Designing a helical minibinder against a Roadblock/LAMTOR2 domain

The site on this Roadblock/LAMTOR2 domain-containing protein, from unclassified Chloroflexota, poses a problem of mixed chemistry. Aromatic and aliphatic side chains lie among acidic and basic ones, spread over helices and loops. A binder has to cover the greasy parts while leaving the charged groups with water or a suitable partner. All structures and binding effects described here are model predictions, and experiments might tell a different story.

Target sequence: MQIPPDGNYVTTGLVLFPRHEQAIDHILEEIRRKIPARLVIVTARDGQFIAASGDQTHNVDLVALGSLIAGDLAASHQVARITGVFEDFQVVLREGRSSHTFVSDAGPHMLLFIQTPGDVPVGWLRLVGMEACRLLAKTVERGPEEIDLKGLGLDEKTLADQFDAAVARLWEE

Starting binder: SPEFRRMVEEARRLLEESARLPRTPIAQFLVRYAQNRLEEIIESGDEEAARTVLRQVRKLYAAVRR

The 66-residue binder meets the target mainly with its second and third helices. Helix 2 presents F29, L30 and Y33 to the target's W124, while helix 3 lays L60 against the target's F163 and V167, and A63 against its W171. Salt bridges border this patch. Each design below is built on the incumbent, the best design so far, and compared with it. Replacements always refer to the binder, and the starting sequence is the first incumbent.

With L30->D + N36->Q + R66->H, predicted binding is sharply reduced. No reliable complex emerges, so only the old contacts can guide us. L30, in helix 2, rests on the target's W124, F163 and A166, where aspartate would probably bury an unpaired charge. However, the terminal R66 also hydrogen-bonds to the backbone of target L170 and W171, and N36 grazes target R33, so the aspartate is only a suspect.

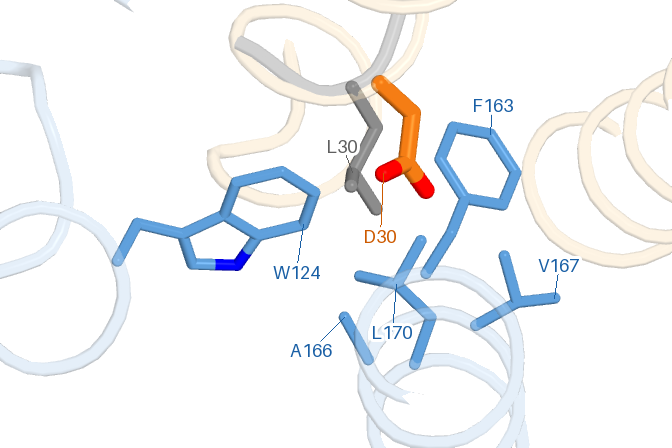
L30->D laid onto the earlier pose near target W124, F163 and A166, with the old side chain gray, the new one orange and target residues blue. Dashes in these pictures mark polar contacts in a single prediction; only those that persist from model to model count as bonds in the text.

F29->M + Y33->F underperforms badly in silico. In helix 2, F29 touches the target's I35, V120, P121 and W124. Methionine keeps I35 and W124 but trades V120 and P121 for K34 and P36. At position 33, phenylalanine retains target W124 and F163, exchanging K34 for E156 and L159. The salt bridge from binder R32 to target D119 also disappears. Both replacements remain hydrophobic, which suggests that shape, or the tyrosine hydroxyl, matters too.

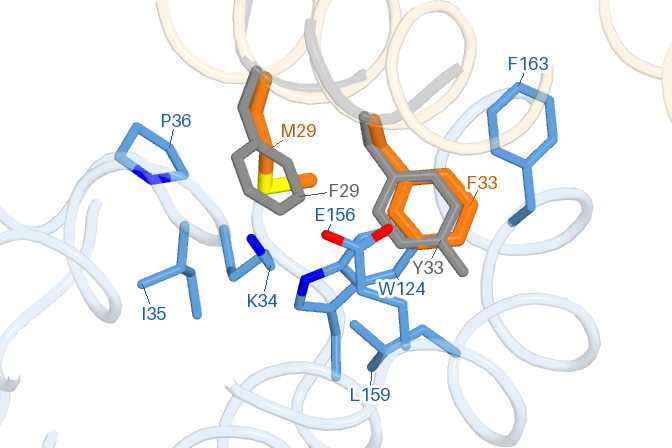
F29->M + Y33->F near target I35, W124 and F163, with the old binder laid onto the new pose.

For F29->P + L60->M, predicted binding is greatly reduced, and the binder's placement is uncertain. Proline removes the aromatic ring and lacks the backbone NH that a helix normally uses for hydrogen bonding. Methionine is a milder substitute for L60, which sits on target F163 and V167, but its effect cannot be separated out.

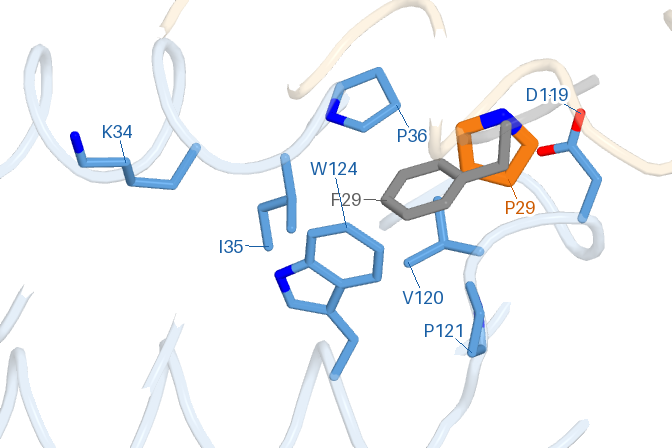
F29->P near target I35, V120, P121 and W124.

The design T24->A + F29->M underperforms the incumbent by a wide margin in silico. Position 24, in the loop before helix 2, only skims the target with either side chain. M29 reaches target P36 and W124 but gives up I35, V120 and P121, and binder Q56 loses its hydrogen bond to target D164. A flexible chain plausibly covers this surface less well than a flat ring.

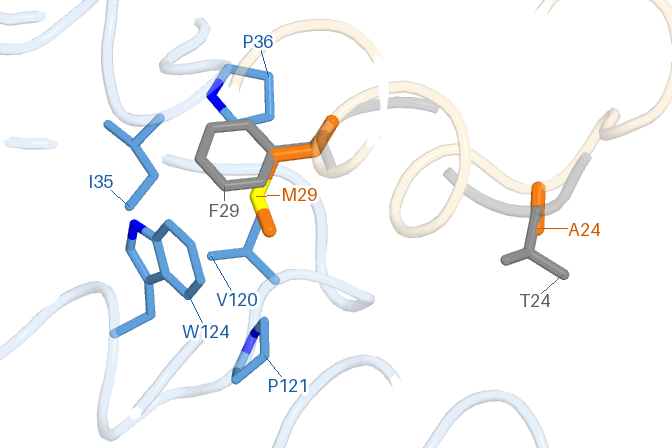
F29->M + T24->A near target I35, P36, P121 and W124, with the old binder laid onto the new pose.

Predicted binding is again much reduced with F29->M + R37->L + E40->S, and no dependable pose is found. Farther along helix 2, R37 ordinarily pairs with target E156, and E40 with target R33 and K34. Neutral side chains cannot form those salt bridges, so this design gives up charge pairing along with the ring at 29.

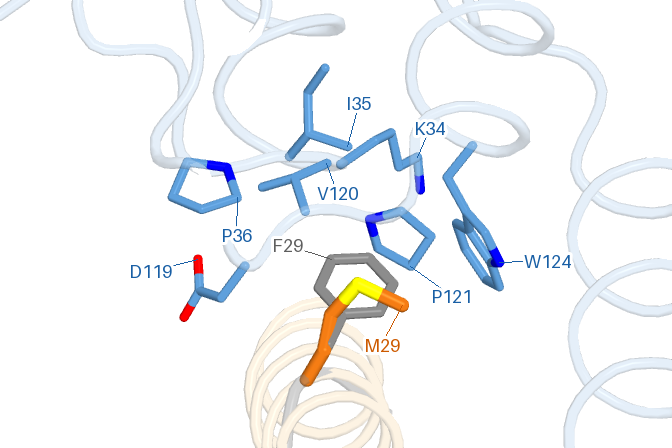
F29->M laid onto the earlier pose near target I35, V120, P121 and W124.

With T24->R + I26->L + K59->A, predicted binding is improved. Threonine only brushed target L170, whereas the long, positive R24 forms a salt bridge with target E173. L26 keeps isoleucine's contact with target L170 and swaps P121 for A166. Position 59, in helix 3, hardly meets target V167 before or after. Binder L30 gains target L170, while A62 loses its packing on target W171. The new charge pair and the rearranged packing are both plausible contributors, and all three replacements pass into the new incumbent.

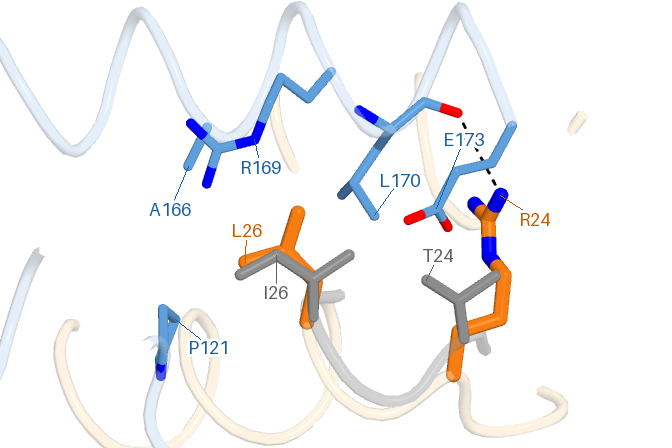
I26->L + T24->R near target P121, A166, L170 and E173.

F29->M + L30->V + V64->Y underperforms severely in silico, without a credible complex. In the incumbent, L30 spans target W124, F163, A166, V167 and L170. Valine has less reach and is less comfortable in a helix, so it may compound the loss of the neighbouring ring. Tyrosine also adds bulk in helix 3, where V64 only grazes target L170.

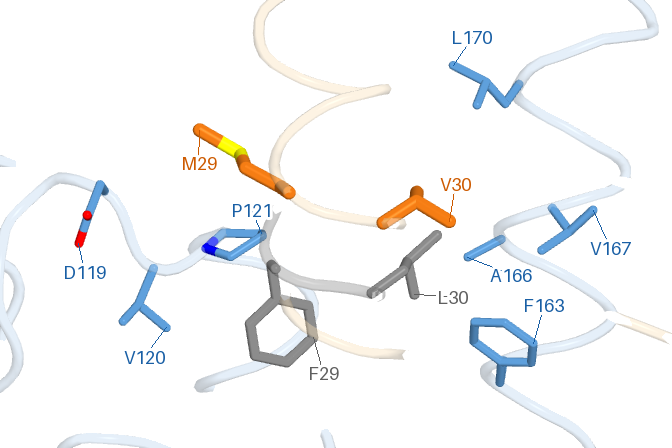
L30->V + F29->M near target V120, P121, F163 and L170.

Q28->K + F29->N leaves predicted binding reduced. Q28, in helix 2, has no lasting target contact, whereas K28 forms a salt bridge with target D119. N29 hydrogen-bonds to that residue's backbone and stays on target V120 and P121, but abandons I35, P36 and W124. The new polar interactions may partly offset the lost packing, although the incumbent still comes out ahead.

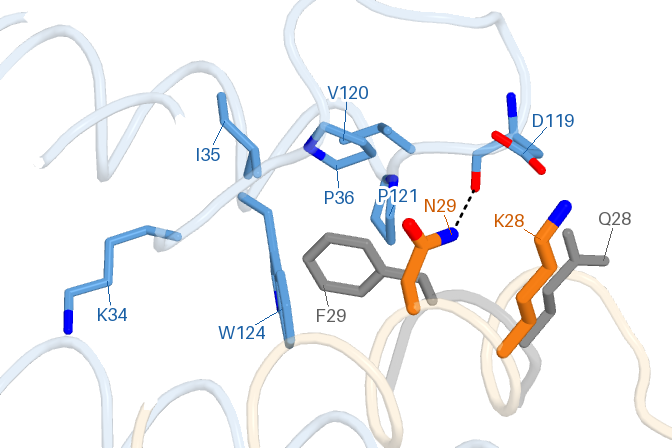
F29->N + Q28->K near target I35, D119, P121 and W124.

For R32->K + R37->H + L60->Y, predicted binding is strongly reduced and the pose is unresolved. Lysine preserves the charge of binder R32, which now leans on target P36. Histidine, shorter and mostly neutral, is unlikely to reproduce R37's salt bridge with target E156. Tyrosine may be too bulky for leucine's place against target F163 and V167.

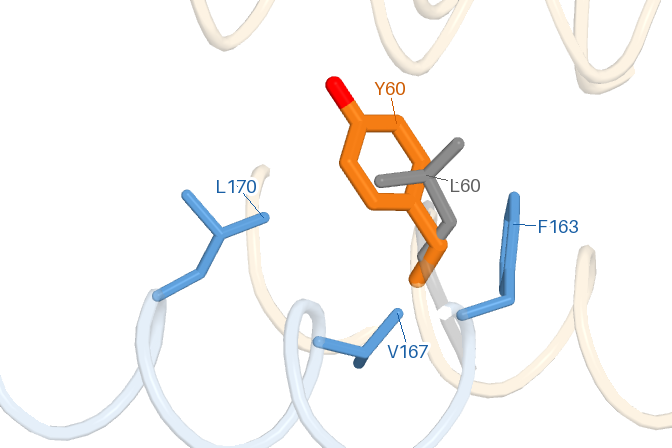
L60->Y laid onto the earlier pose near target F163, V167 and L170.

A27->P + F29->Y + R66->G underperforms heavily in silico, with no trustworthy placement. Proline could distort helix 2 where A27 meets target L170, and glycine removes the arginine side chain lying on target W171. Tyrosine keeps a ring at 29 but brings a hydroxyl to a largely nonpolar surface. With such disruptive companions, this says little about tyrosine itself.

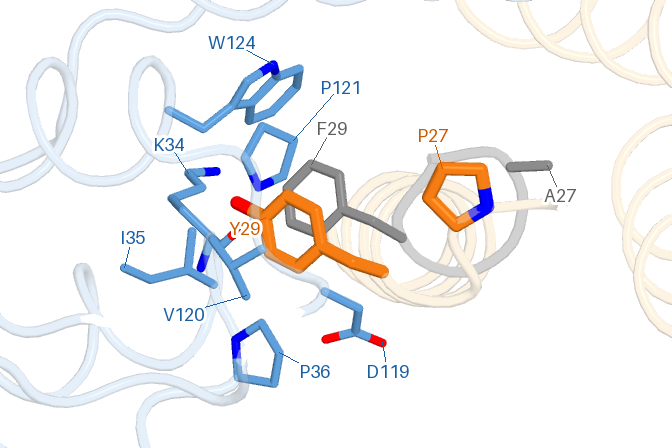
F29->Y + A27->P laid onto the earlier pose near target I35, P121 and W124.

The pair Q28->K + A63->V outperforms the incumbent in silico. This time K28 only skims target D119, though its charge suits that acidic neighbour. Near the end of helix 3, V63 touches the same target residues as alanine, L170 and W171, and its extra methyl groups may fill the space more snugly. Binder L30 actually loses target V167 and L170, so the contacts do not fully explain the gain. Both replacements are carried forward in the new incumbent.

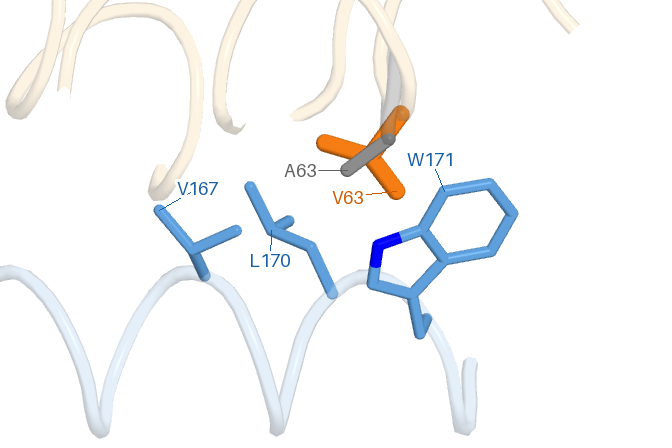
A63->V near target V167, L170 and W171.

With R24->Q + A27->Q, predicted binding is essentially unchanged. Glutamine at 24 forfeits arginine's salt bridge to target E173 and its hydrogen bond to the backbone of target L170. Q27 rests on L170 as alanine did, and binder Q56 gains packing on target D164. Either the R24 interactions are worth little or the other changes compensate, which cautions against crediting the earlier gain to that salt bridge. The incumbent stays.

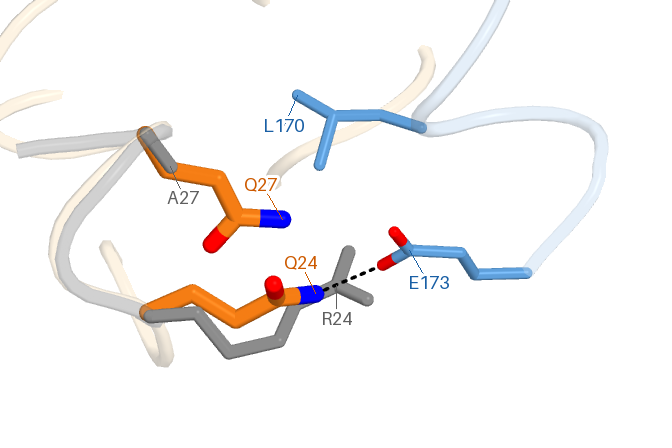
R24->Q + A27->Q near target L170 and E173.

Predicted binding is steeply reduced by K28->H + F29->E. Histidine, like lysine, makes only glancing contact with target D119. E29 remains on target V120 and P121, loses I35, P36 and W124, and puts its negative charge beside D119. Repulsion on top of lost packing could explain why this setback is larger than the one involving asparagine.

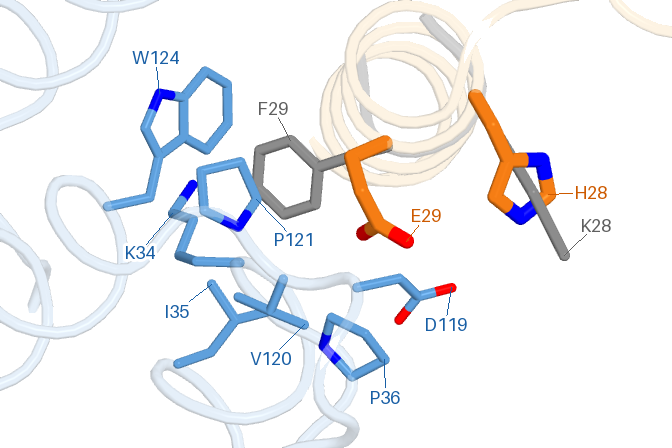
F29->E + K28->H near target I35, D119, P121 and W124.

K28->Y + A62->I falls far below the incumbent in silico, and no convincing complex forms. Both positions are peripheral, with K28 just reaching target D119 and A62, in helix 3, just reaching target W171. Added bulk or the lost charge might be responsible, but such light contacts leave the size of the drop unexplained.

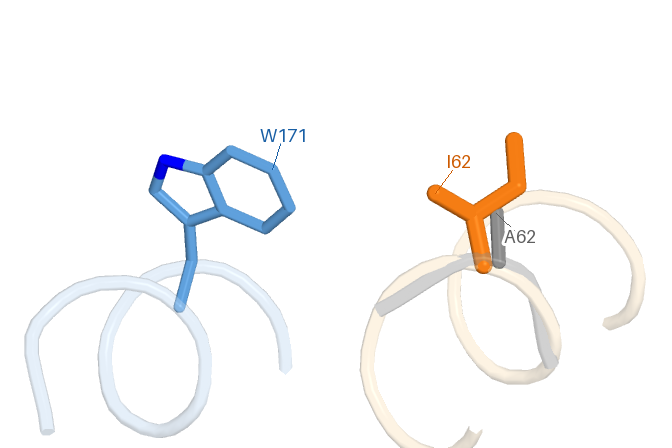
A62->I beside target W171.

With F29->R + R37->Q, predicted binding is greatly reduced and the binder finds no settled position. Arginine might in principle pair with target D119, but it brings a charge to the nonpolar surface that F29 covers. Glutamine meanwhile cannot keep the salt bridge to target E156. Either loss could matter.

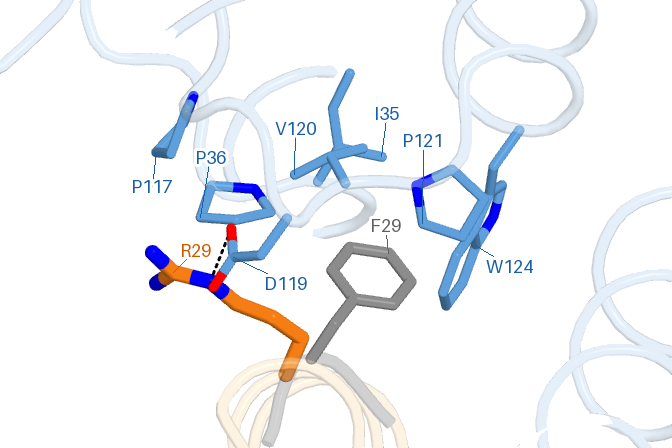
F29->R near target I35, D119, P121 and W124.

R5->E + E16->D + R32->P underperforms by a long way in silico. Positions 5 and 16, in helix 1, have no persistent target contact in either form. In the incumbent, binder R32 hydrogen-bonds to the backbone of the target's own R32 and rests on target P36, and proline does neither. Binder Y33 also loses target L159, and R37 its packing on target E156. A distorted helix 2 would fit these losses, though the helix 1 replacements could affect the fold.

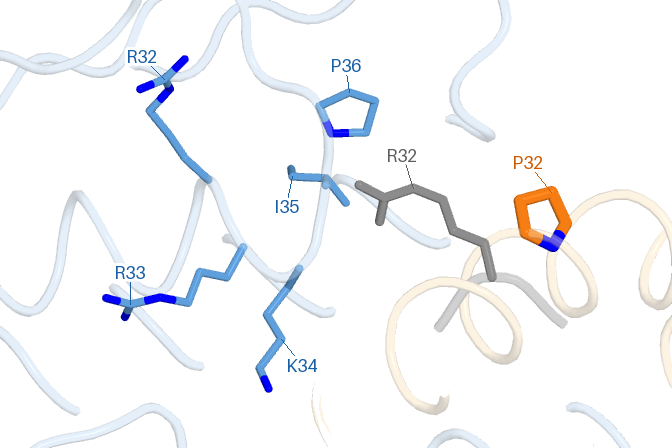
Binder R32->P near target R32, R33 and P36.

For R32->P + R55->Y, predicted binding is likewise sharply reduced, this time without a reliable pose. Proline again interrupts the middle of helix 2, while tyrosine in helix 3 cannot maintain R55's salt bridge with target D164. The recurrence strengthens the suspicion of proline at 32 without isolating it.

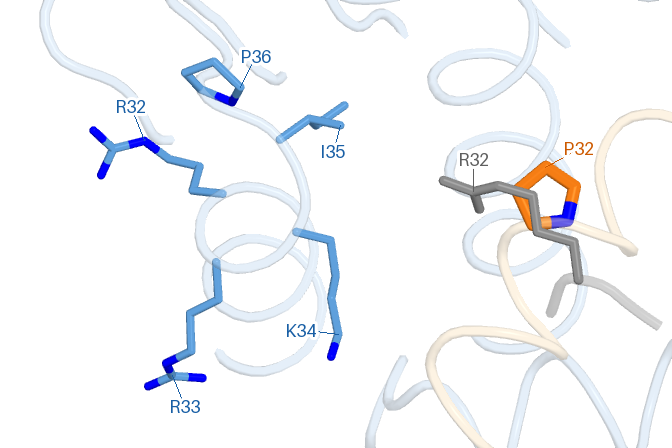
Binder R32->P near target R32, K34, I35 and P36.

The combination R55->I + L60->Y + R66->S underperforms drastically in silico, leaving the binding mode undefined. It removes the charge paired with target D164, enlarges the side chain facing target F163 and V167, and shortens the one covering target W171. The hold of helix 3 and the binder's tail is probably weakened at several points at once.

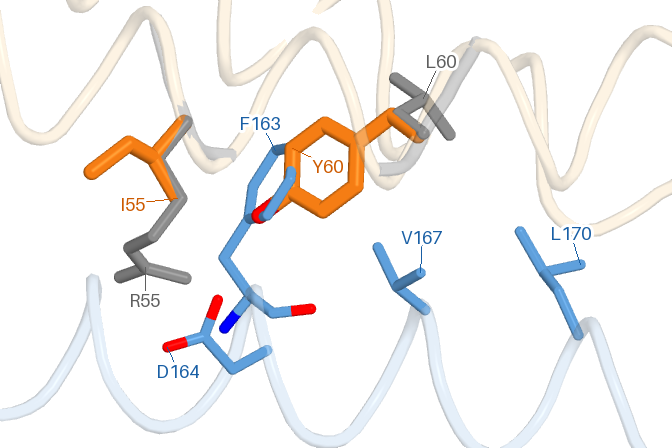
L60->Y + R55->I laid onto the earlier pose near target F163, D164 and V167.

With V53->L + V63->A, predicted binding is heavily reduced. Position 53, in helix 3, makes no steady contact with the target either way, and A63 still touches target L170 and W171. Farther off, binder F29 slips from target V120 and P121 toward K34, and binder R32 leaves target P36. The result agrees with a benefit from valine at 63, but L53 could equally have shifted the binder's own helices.

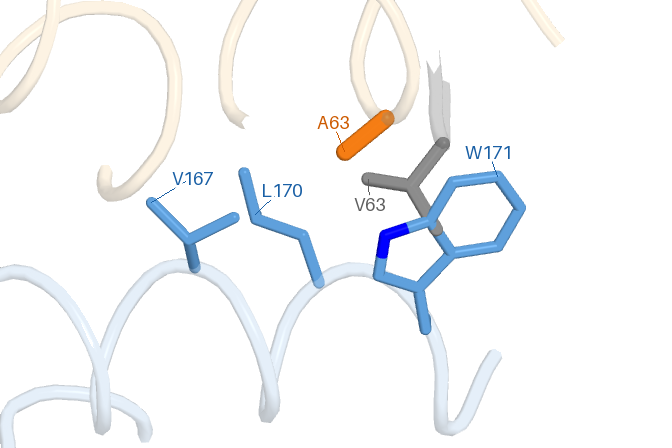
V63->A near target V167, L170 and W171.

The best design overall carries T24->R + I26->L + Q28->K + K59->A + A63->V. It outperforms the starting binder in silico, and its interface is predicted with confidence.

Final binder: SPEFRRMVEEARRLLEESARLPRRPLAKFLVRYAQNRLEEIIESGDEEAARTVLRQVRALYAVVRR

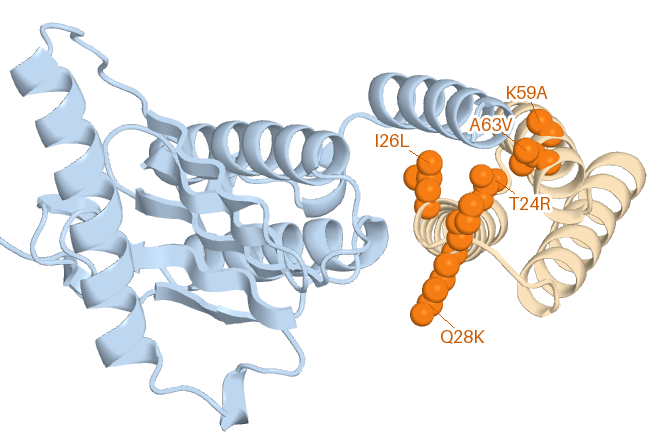
The whole final complex, with the target pale blue, the binder pale orange and side chains that differ from the start as orange spheres.

For this target, the predictions favor a well-fitted hydrophobic centre on an unbroken helix 2. Binder position 29 appears best served by phenylalanine, spanning target I35, P36, V120, P121 and W124. Every design that replaces it loses ground, although each also carries another replacement. Leucine at 30 and tyrosine at 33 cover target W124 and F163. Leucine at 60 meets target F163 and V167, while leucine at 26 and valine at 63 extend the aliphatic packing to target L170 and, for valine, W171.

Around that centre, the predictions favor keeping complementary polar groups: binder R37 facing target E156, E40 facing target R33 and K34, R55 and Q56 facing target D164, and R66 against target W171. Binder positions 24 and 27 seem more forgiving, since they accept glutamine together. The choices to avoid, judging from these combined replacements, are proline in helix 2, charged or small polar side chains at 29 and 30, methionine at 29, tyrosine at 60, and bulky groups added at 28 and 62 together.